Recognition of an Aeromonas CBS domain protein by a nanobody

The target was a CBS domain containing protein from Aeromonas, possibly a single domain of it, and the binder was a 119-residue nanobody.

Target sequence: MLTVRHHMLHQFPLLEVDTPLSLALDALRQSGLGGLPVVNGGRQLIGFLSERDCLPTLLSASYHRDVRTRVGDLMSQEPLAVEGKESLLALAERMTASAPRLYPVVEGGIVIGVIGRRQVMDALHHLLKACQPTRD

Starting nanobody: EVQLVESGGGLVKPGGSLRLSCAASGFTLSNRHMAWFRQAPGKEREFVSKIIGEGTIYYADSVKGRFTISRDNAKNSLYLQMNSLRAEDTAVYYCARLPNPNRPEGSIWGQGTLVTVSS

Structure prediction before any mutation:
Amino acid sequence: MLTVRHHMLHQFPLLEVDTPLSLALDALRQSGLGGLPVVNGGRQLIGFLSERDCLPTLLSASYHRDVRTRVGDLMSQEPLAVEGKESLLALAERMTASAPRLYPVVEGGIVIGVIGRRQVMDALHHLLKACQPTRD
Amino acid sequence: EVQLVESGGGLVKPGGSLRLSCAASGFTLSNRHMAWFRQAPGKEREFVSKIIGEGTIYYADSVKGRFTISRDNAKNSLYLQMNSLRAEDTAVYYCARLPNPNRPEGSIWGQGTLVTVSS
């Protein structure tokens, strides 16, 4: 099956709107992901926090911004998500240079994974290898 | 359908005041990233002020101390109180809903309201 669900990442931190920015930055760094989903108590997707969206606030920290900045203050409130049943090829076609590098994967609005360009490329590479004739 | 409708623009003398309103329909504006932008003739649209999420407020340097952004969740409206107006404040003022607080991509815009500051 060449679907998003079968190729998504299953292990990643989740954020909440009240998560302090400092903890969110630690989670971003430790996960190695360029962004993380923001969820409510039912794991429903309500936002997405990217490193790109955090950078202006970090640059302005010397202007005495309160360290009370939280994920909800910086997150995208209209995250671009994909459904787990969606075709991986259809997703790949949408991954233009200006598209998000990582997508939350949802089922009925519930976050079940994340998928990015690396996962798509790995899946397509595996498909190419499976189509090559064996010599041995 | 999502709409933003600005009002309250007009002609005012330098040093005067105006209050702009932005009525939102099709969504609830509480906890949304909301902003005011302006565009003077022949210039690019520029940031004026924003309210991020629950209420963190930012202003462009050119308007700090003179303009105040606020919202009234009961009326589903965003406001911009503009005091000590100057000729360089002349512009069409736009209300916006920002999907992302620091980037304008995907924003929903109103049609704008004209503010003219002239003697």
């Amino acid at each position: 099956m060449l679907t998003v669900r079968h190729h998504m990442l299953h292990q990643f931190p989740l954020l909440e709107v009240d998560t302090p920015l400092s903890l969110a930055l630690d989670a971003l760094r430790q996960s190695g992901l360029g962004g993380l989903p923001v969820v409510n108590g039912g794991r429903q997707l309500i936002g997405f926090l990217s490193e790109r969206d955090c950078l202006p606030t970090l640059l302005s920290a010397s202007y005495h911004r309160d360290v009370r900045t939280r994920v909800g203050d910086l997150m995208s409130q209209e995250p671009l998500a994909v459904e787990g049943k969606e075709s991986l090829l259809a997703l790949a076609e949408r991954m233009t240079a200006s598209a998000p590098r990582l997508y939350p994967v949802v089922e009925g609005g519930i976050v079940i994974g994340v998928i990015g360009r690396r996962q798509v490329m790995d899946a397509l590479h595996h498909l190419l290898k499976a189509c090559q004739p064996t010599r041995d | 359908e999502v709409q933003l409708v600005e009002s309250g623009g007009g002609l005012v003398k330098p040093g005067g005041s105006l209050r702009l309103s932005c009525a939102a329909s099709g969504f609830t504006l509480s906890n949304r990233h909301m902003a005011w932008f302006r565009q003077a003739p022949g210039k690019e649209r520029e940031f004026v002020s924003k309210i991020i999420g629950e209420g963190t407020i930012y202003y462009a340097d050119s308007v700090k101390g003179r303009f105040t952004i606020s919202r009234d969740n009961a009326k589903n409206s965003l406001y911009l109180q503009m005091n000590s107006l100057r000729a360089e404040d002349t512009a069409v003022y736009y209300c916006a809903r920002l999907p992302n607080p620091n980037r304008p991509e995907g924003s929903i815009w109103g049609q704008g309201t004209l503010v003219t500051v002239s003697s």

The target site comprised helical residues Arg52, Asp53, Pro56, Thr57 and Gly72 to Leu74, with loop residues Val17 and Met75 to Pro79. Both chains were numbered sequentially, without an antibody scheme. All structures and outcomes came from computation, not laboratory measurement. Each design was made from, and compared with, the best so far, called the parent, and only improvements were carried forward.

1. H33N/P99I replaced CDR1 His33, which hydrogen-bonded to target Met75 and Gln77, and CDR3 Pro99, which paired backbones with Gln77 and rested against Glu78. Here the substitutions sharply lowered predicted binding. No reliable pose emerged. Both sat against the same target loop, but their effects could not be separated.

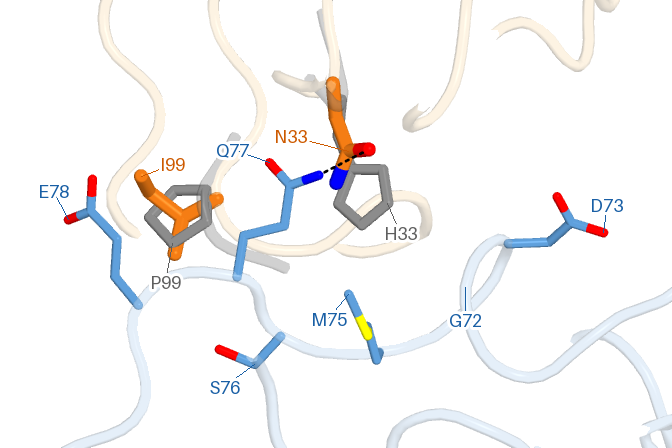
H33N/P99I near target Met75, Gln77 and Glu78, with old side chains gray, new ones orange and target residues blue. In every panel, a dashed line is a polar contact in that particular model; the description keeps to bonds found in a majority of the models.

2. H33L/R103S altered the same histidine and CDR3 Arg103, which formed a salt bridge with target Asp53 beside Arg52. The variant's predicted affinity sank far below the parent's. Its placement was uncertain, although leucine could offer no side-chain hydrogen bond and serine no positive charge.

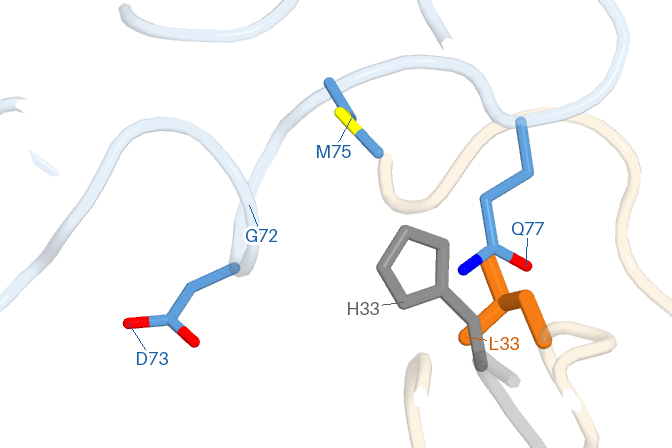
H33L beside target Asp73, Met75 and Gln77.

3. R32P/R97L exchanged CDR1 Arg32 and CDR3 Arg97, both salt-bridged to target Glu78. The resulting binder was expected to engage the target far less tightly than the parent. No dependable complex was obtained. Glu78 had presumably lost its countercharges, and proline may also have distorted CDR1.

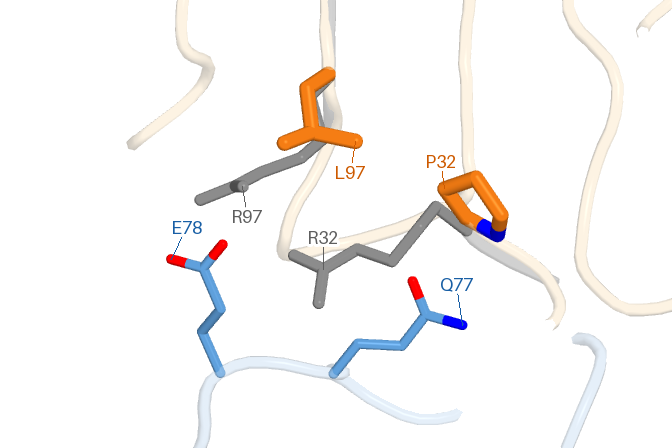
R32P/R97L laid onto the parent's pose, near target Gln77 and Glu78.

4. G53F/E54S changed CDR2, where Gly53 grazed target Gly72 and Glu54 scarcely reached target Asp73. Predicted recognition improved, and this design became the parent. Phe53 lay against target Val17 and Gly72, while Ser54 hydrogen-bonded to Asp73 through backbone and side chain. In CDR3, Asn100 traded target Ser76 for Asp53, and Asn102 left target Pro56. Covering a nonpolar patch, removing an acid beside an acid, or both could have explained the gain.

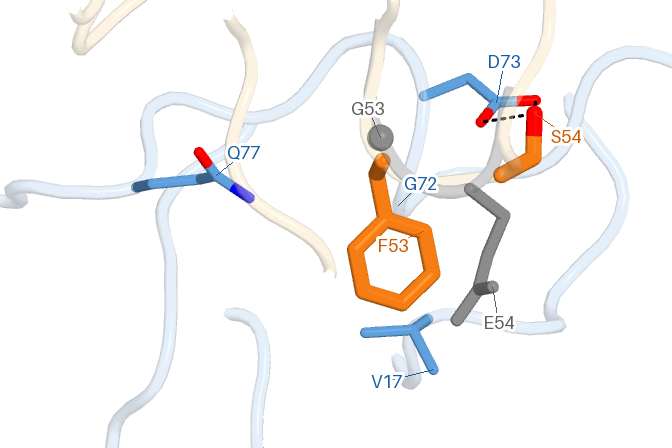
G53F/E54S with target Val17, Gly72 and Asp73.

5. H33T/P101R replaced His33, which now also touched target Asp73, and CDR3 Pro101, which leaned on target Leu74. Here the pair greatly reduced computed binding. The binder could not be placed reliably. Threonine may have been too short to reach the target's Met75 backbone, or arginine ill suited to a nonpolar contact.

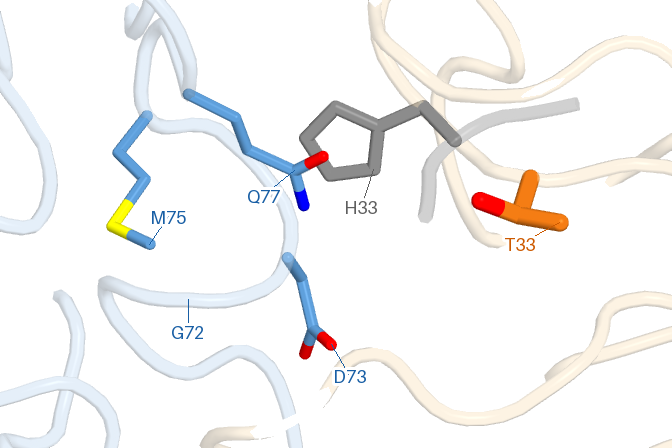
H33T near target Asp73, Met75 and Gln77.

6. H33E/R103Y again changed the histidine facing target Met75 and the arginine paired with target Asp53. The variant's modelled affinity fell far beneath the parent's. No convincing pose was found, but adding an acid and removing a base plausibly worked against this acidic site.

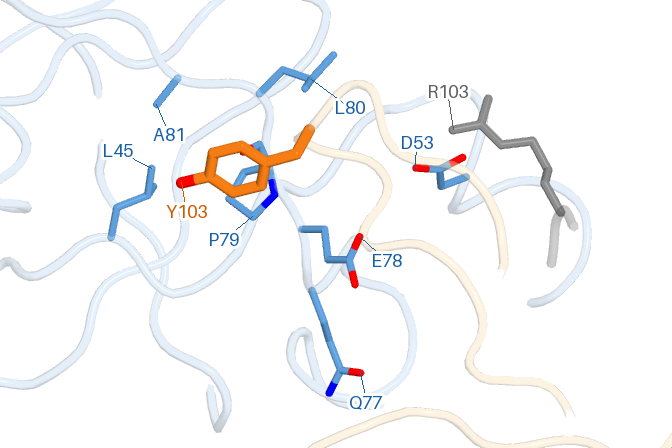
R103Y laid onto the parent's pose, with target Asp53, Gln77, Glu78 and Pro79.

7. F53L/G106I replaced Phe53, which covered target Val17 and Gly72, and CDR3 Gly106, which had no lasting target contact. This binder was predicted to hold the target much less tightly than the parent. Leu53 retained only Gly72, and Ile106 found no steady partner. Target Glu78 gained a hydrogen bond from binder Ser107 but lost its salt bridge with Arg32. Reduced packing or a rearranged CDR3 may have been responsible.

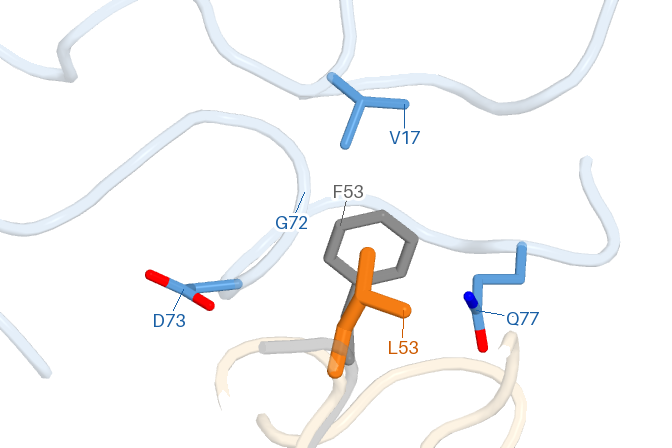
F53L beside target Val17 and Gly72.

8. I52V shortened a CDR2 side chain lying against target Asp73. Computed recognition surpassed that of the parent, and the substitution was kept. Val52 still touched Asp73, while binder Asn102 regained target Pro56 and hydrogen-bonded to Thr57. The local contact did not explain the gain, though the smaller residue may have let the loops settle more closely.

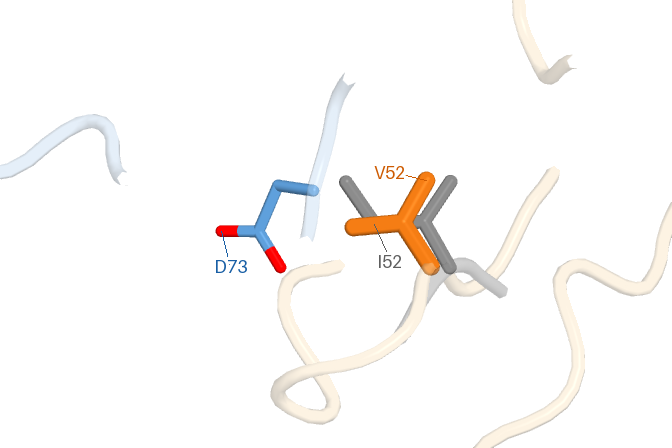
I52V against target Asp73.

9. S54N/N102Y changed Ser54, hydrogen-bonded to target Asp73, and Asn102, which met the target's Asp53 backbone, Pro56 and Thr57. Here the substitutions cut predicted binding severely. The pose was unresolved. Either larger side chain might have crowded a closely fitted polar contact.

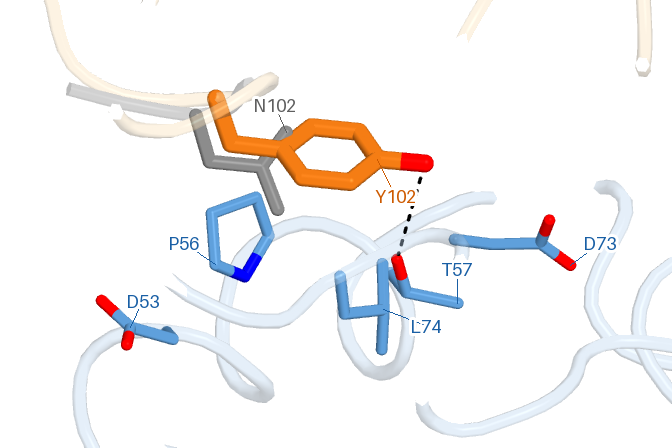
N102Y near target Asp53, Pro56 and Thr57.

10. R32Y/P99I altered two neighbors of target Glu78, the salt-bridging Arg32 and the closely packed Pro99. The variant's expected affinity dropped far below the parent's. Tyr32 touched and hydrogen-bonded to Glu78, whereas Ile99 kept only the backbone bond to target Gln77. Binder His33, Phe53 and Ser54 each lost a contact with target Gly72 or Asp73. A neutral hydrogen bond may have been a poor substitute for charge pairing, or isoleucine may have displaced the binder.

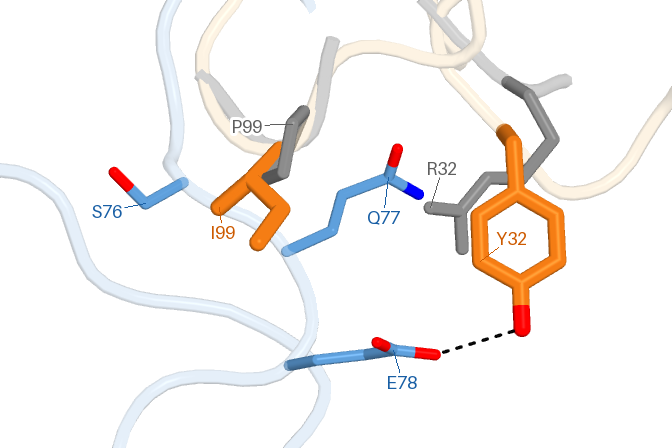
R32Y/P99I with target Ser76, Gln77 and Glu78.

11. F53L/R103F replaced Phe53, by then against target Val17, Gly72 and Met75, and Arg103, the partner of target Asp53. In the prediction, this binder engaged the target far more loosely than the parent. Leu53 reached only Val17, and binder His33 and Ser54 each lost a contact with target Asp73. Phe103 lay on target Arg52 and Pro56. That packing, with relief of the like-charge approach to Arg52, apparently failed to offset the combined losses.

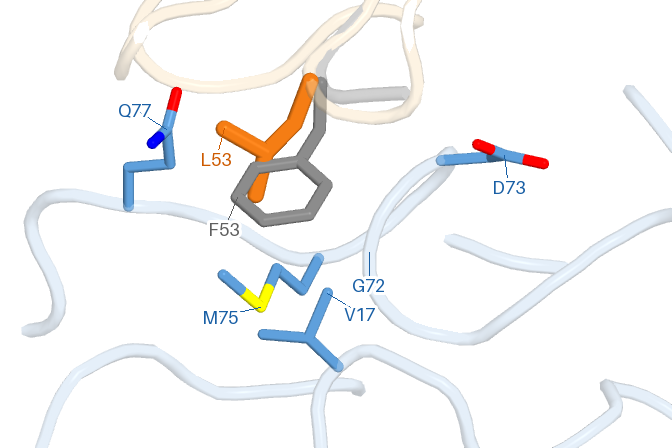
F53L near target Val17, Gly72 and Met75.

12. R32L alone replaced an arginine salt-bridged to target Glu78. Predicted recognition was poorer than in the parent. Leu32 merely brushed target Gln77, and other contacts were unchanged, suggesting that the salt bridge contributed even with binder Arg97 still present.

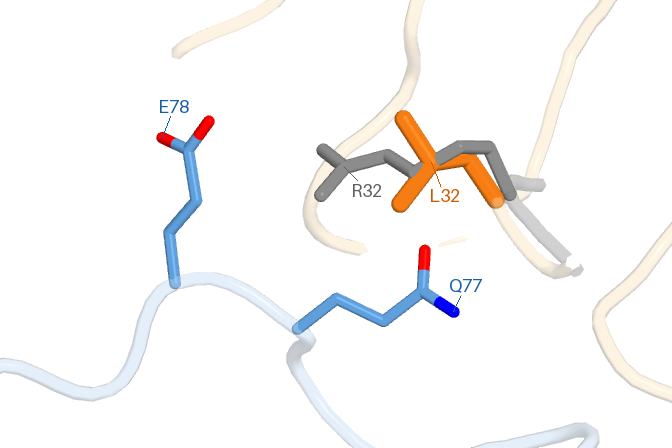
R32L beside target Gln77 and Glu78.

13. V52G removed the side chain resting on target Asp73. Here the substitution lowered modelled binding steeply. Gly52 made no persistent contact. Since valine also outranked isoleucine, the position seemed to need modest bulk, for packing or for holding CDR2 in shape.

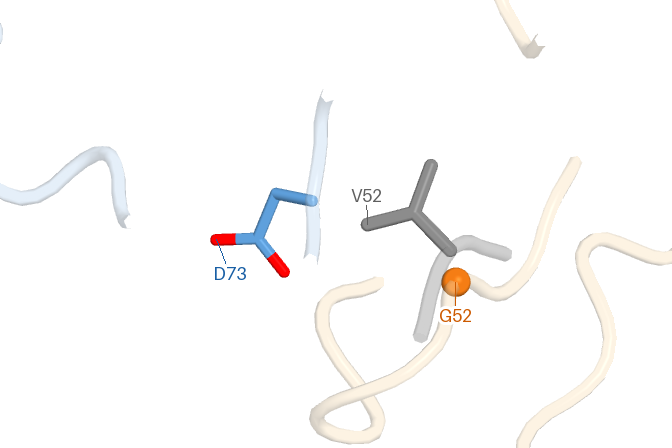
V52G next to target Asp73.

14. S54E/R103S exchanged the serine bonded to target Asp73 and the arginine paired with target Asp53. The variant's computed affinity lay far below the parent's. No trustworthy pose resulted. Glutamate probably faced repulsion from Asp73, and serine could not preserve the salt bridge, but neither effect was isolated.

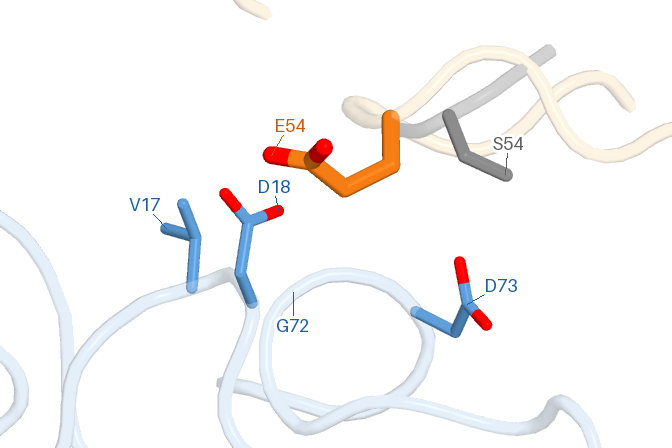
S54E near target Asp18, Gly72 and Asp73.

15. F53Y/P99N changed the ring covering target Val17, Gly72 and Met75, and the proline adjoining target Gln77 and Glu78. This binder was predicted to engage the target more tightly than the parent, and both substitutions were retained. Tyr53 kept the ring's contacts. Asn99 preserved those of proline and added hydrogen bonds to the Gln77 and Glu78 backbone. Binder Asn100 gained a bond to the target's Leu74 backbone, and binder Arg103 one to Ser76. This richer polar network was a plausible cause, although tyrosine may also have contributed.

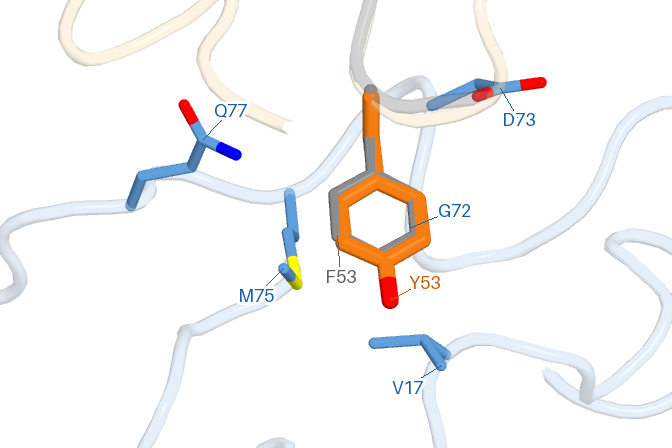
F53Y with target Val17, Gly72 and Met75.

Design 15, carrying I52V/G53Y/E54S/P99N, was the best overall, with predicted binding far above that of the start.

Final nanobody: EVQLVESGGGLVKPGGSLRLSCAASGFTLSNRHMAWFRQAPGKEREFVSKIVYSGTIYYADSVKGRFTISRDNAKNSLYLQMNSLRAEDTAVYYCARLNNPNRPEGSIWGQGTLVTVSS

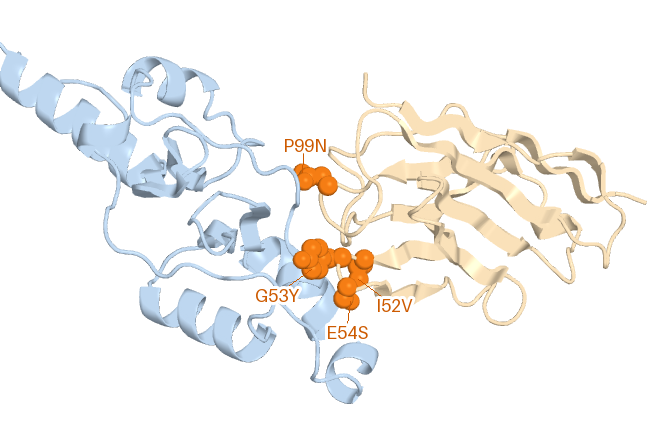
The final complex, with the target pale blue, the binder pale orange and side chains differing from the start as orange spheres.

The predictions favored a binder that met the target's acids with basic or hydrogen-bonding groups: Arg32 and Arg97 for target Glu78, Arg103 for target Asp53, and a small, neutral Ser54 for target Asp73. Elsewhere in CDR2 they favored compact valine at 52 and an aromatic ring at 53, over target Val17, Gly72 and Met75. Binder His33, Asn99, Asn100 and Asn102 supplied hydrogen bonds to exposed target backbone, while the Asn31 backbone met target Gln77 and Pro101 covered target Leu74.

Among the binder substitutions to avoid, only glycine at 52 and leucine at 32 were tested alone. On the less specific evidence of paired substitutions, the predictions also disfavored replacing His33, Arg97, Pro101, Asn102 or Arg103, and placing leucine at 53, asparagine or glutamate at 54, or isoleucine at 99.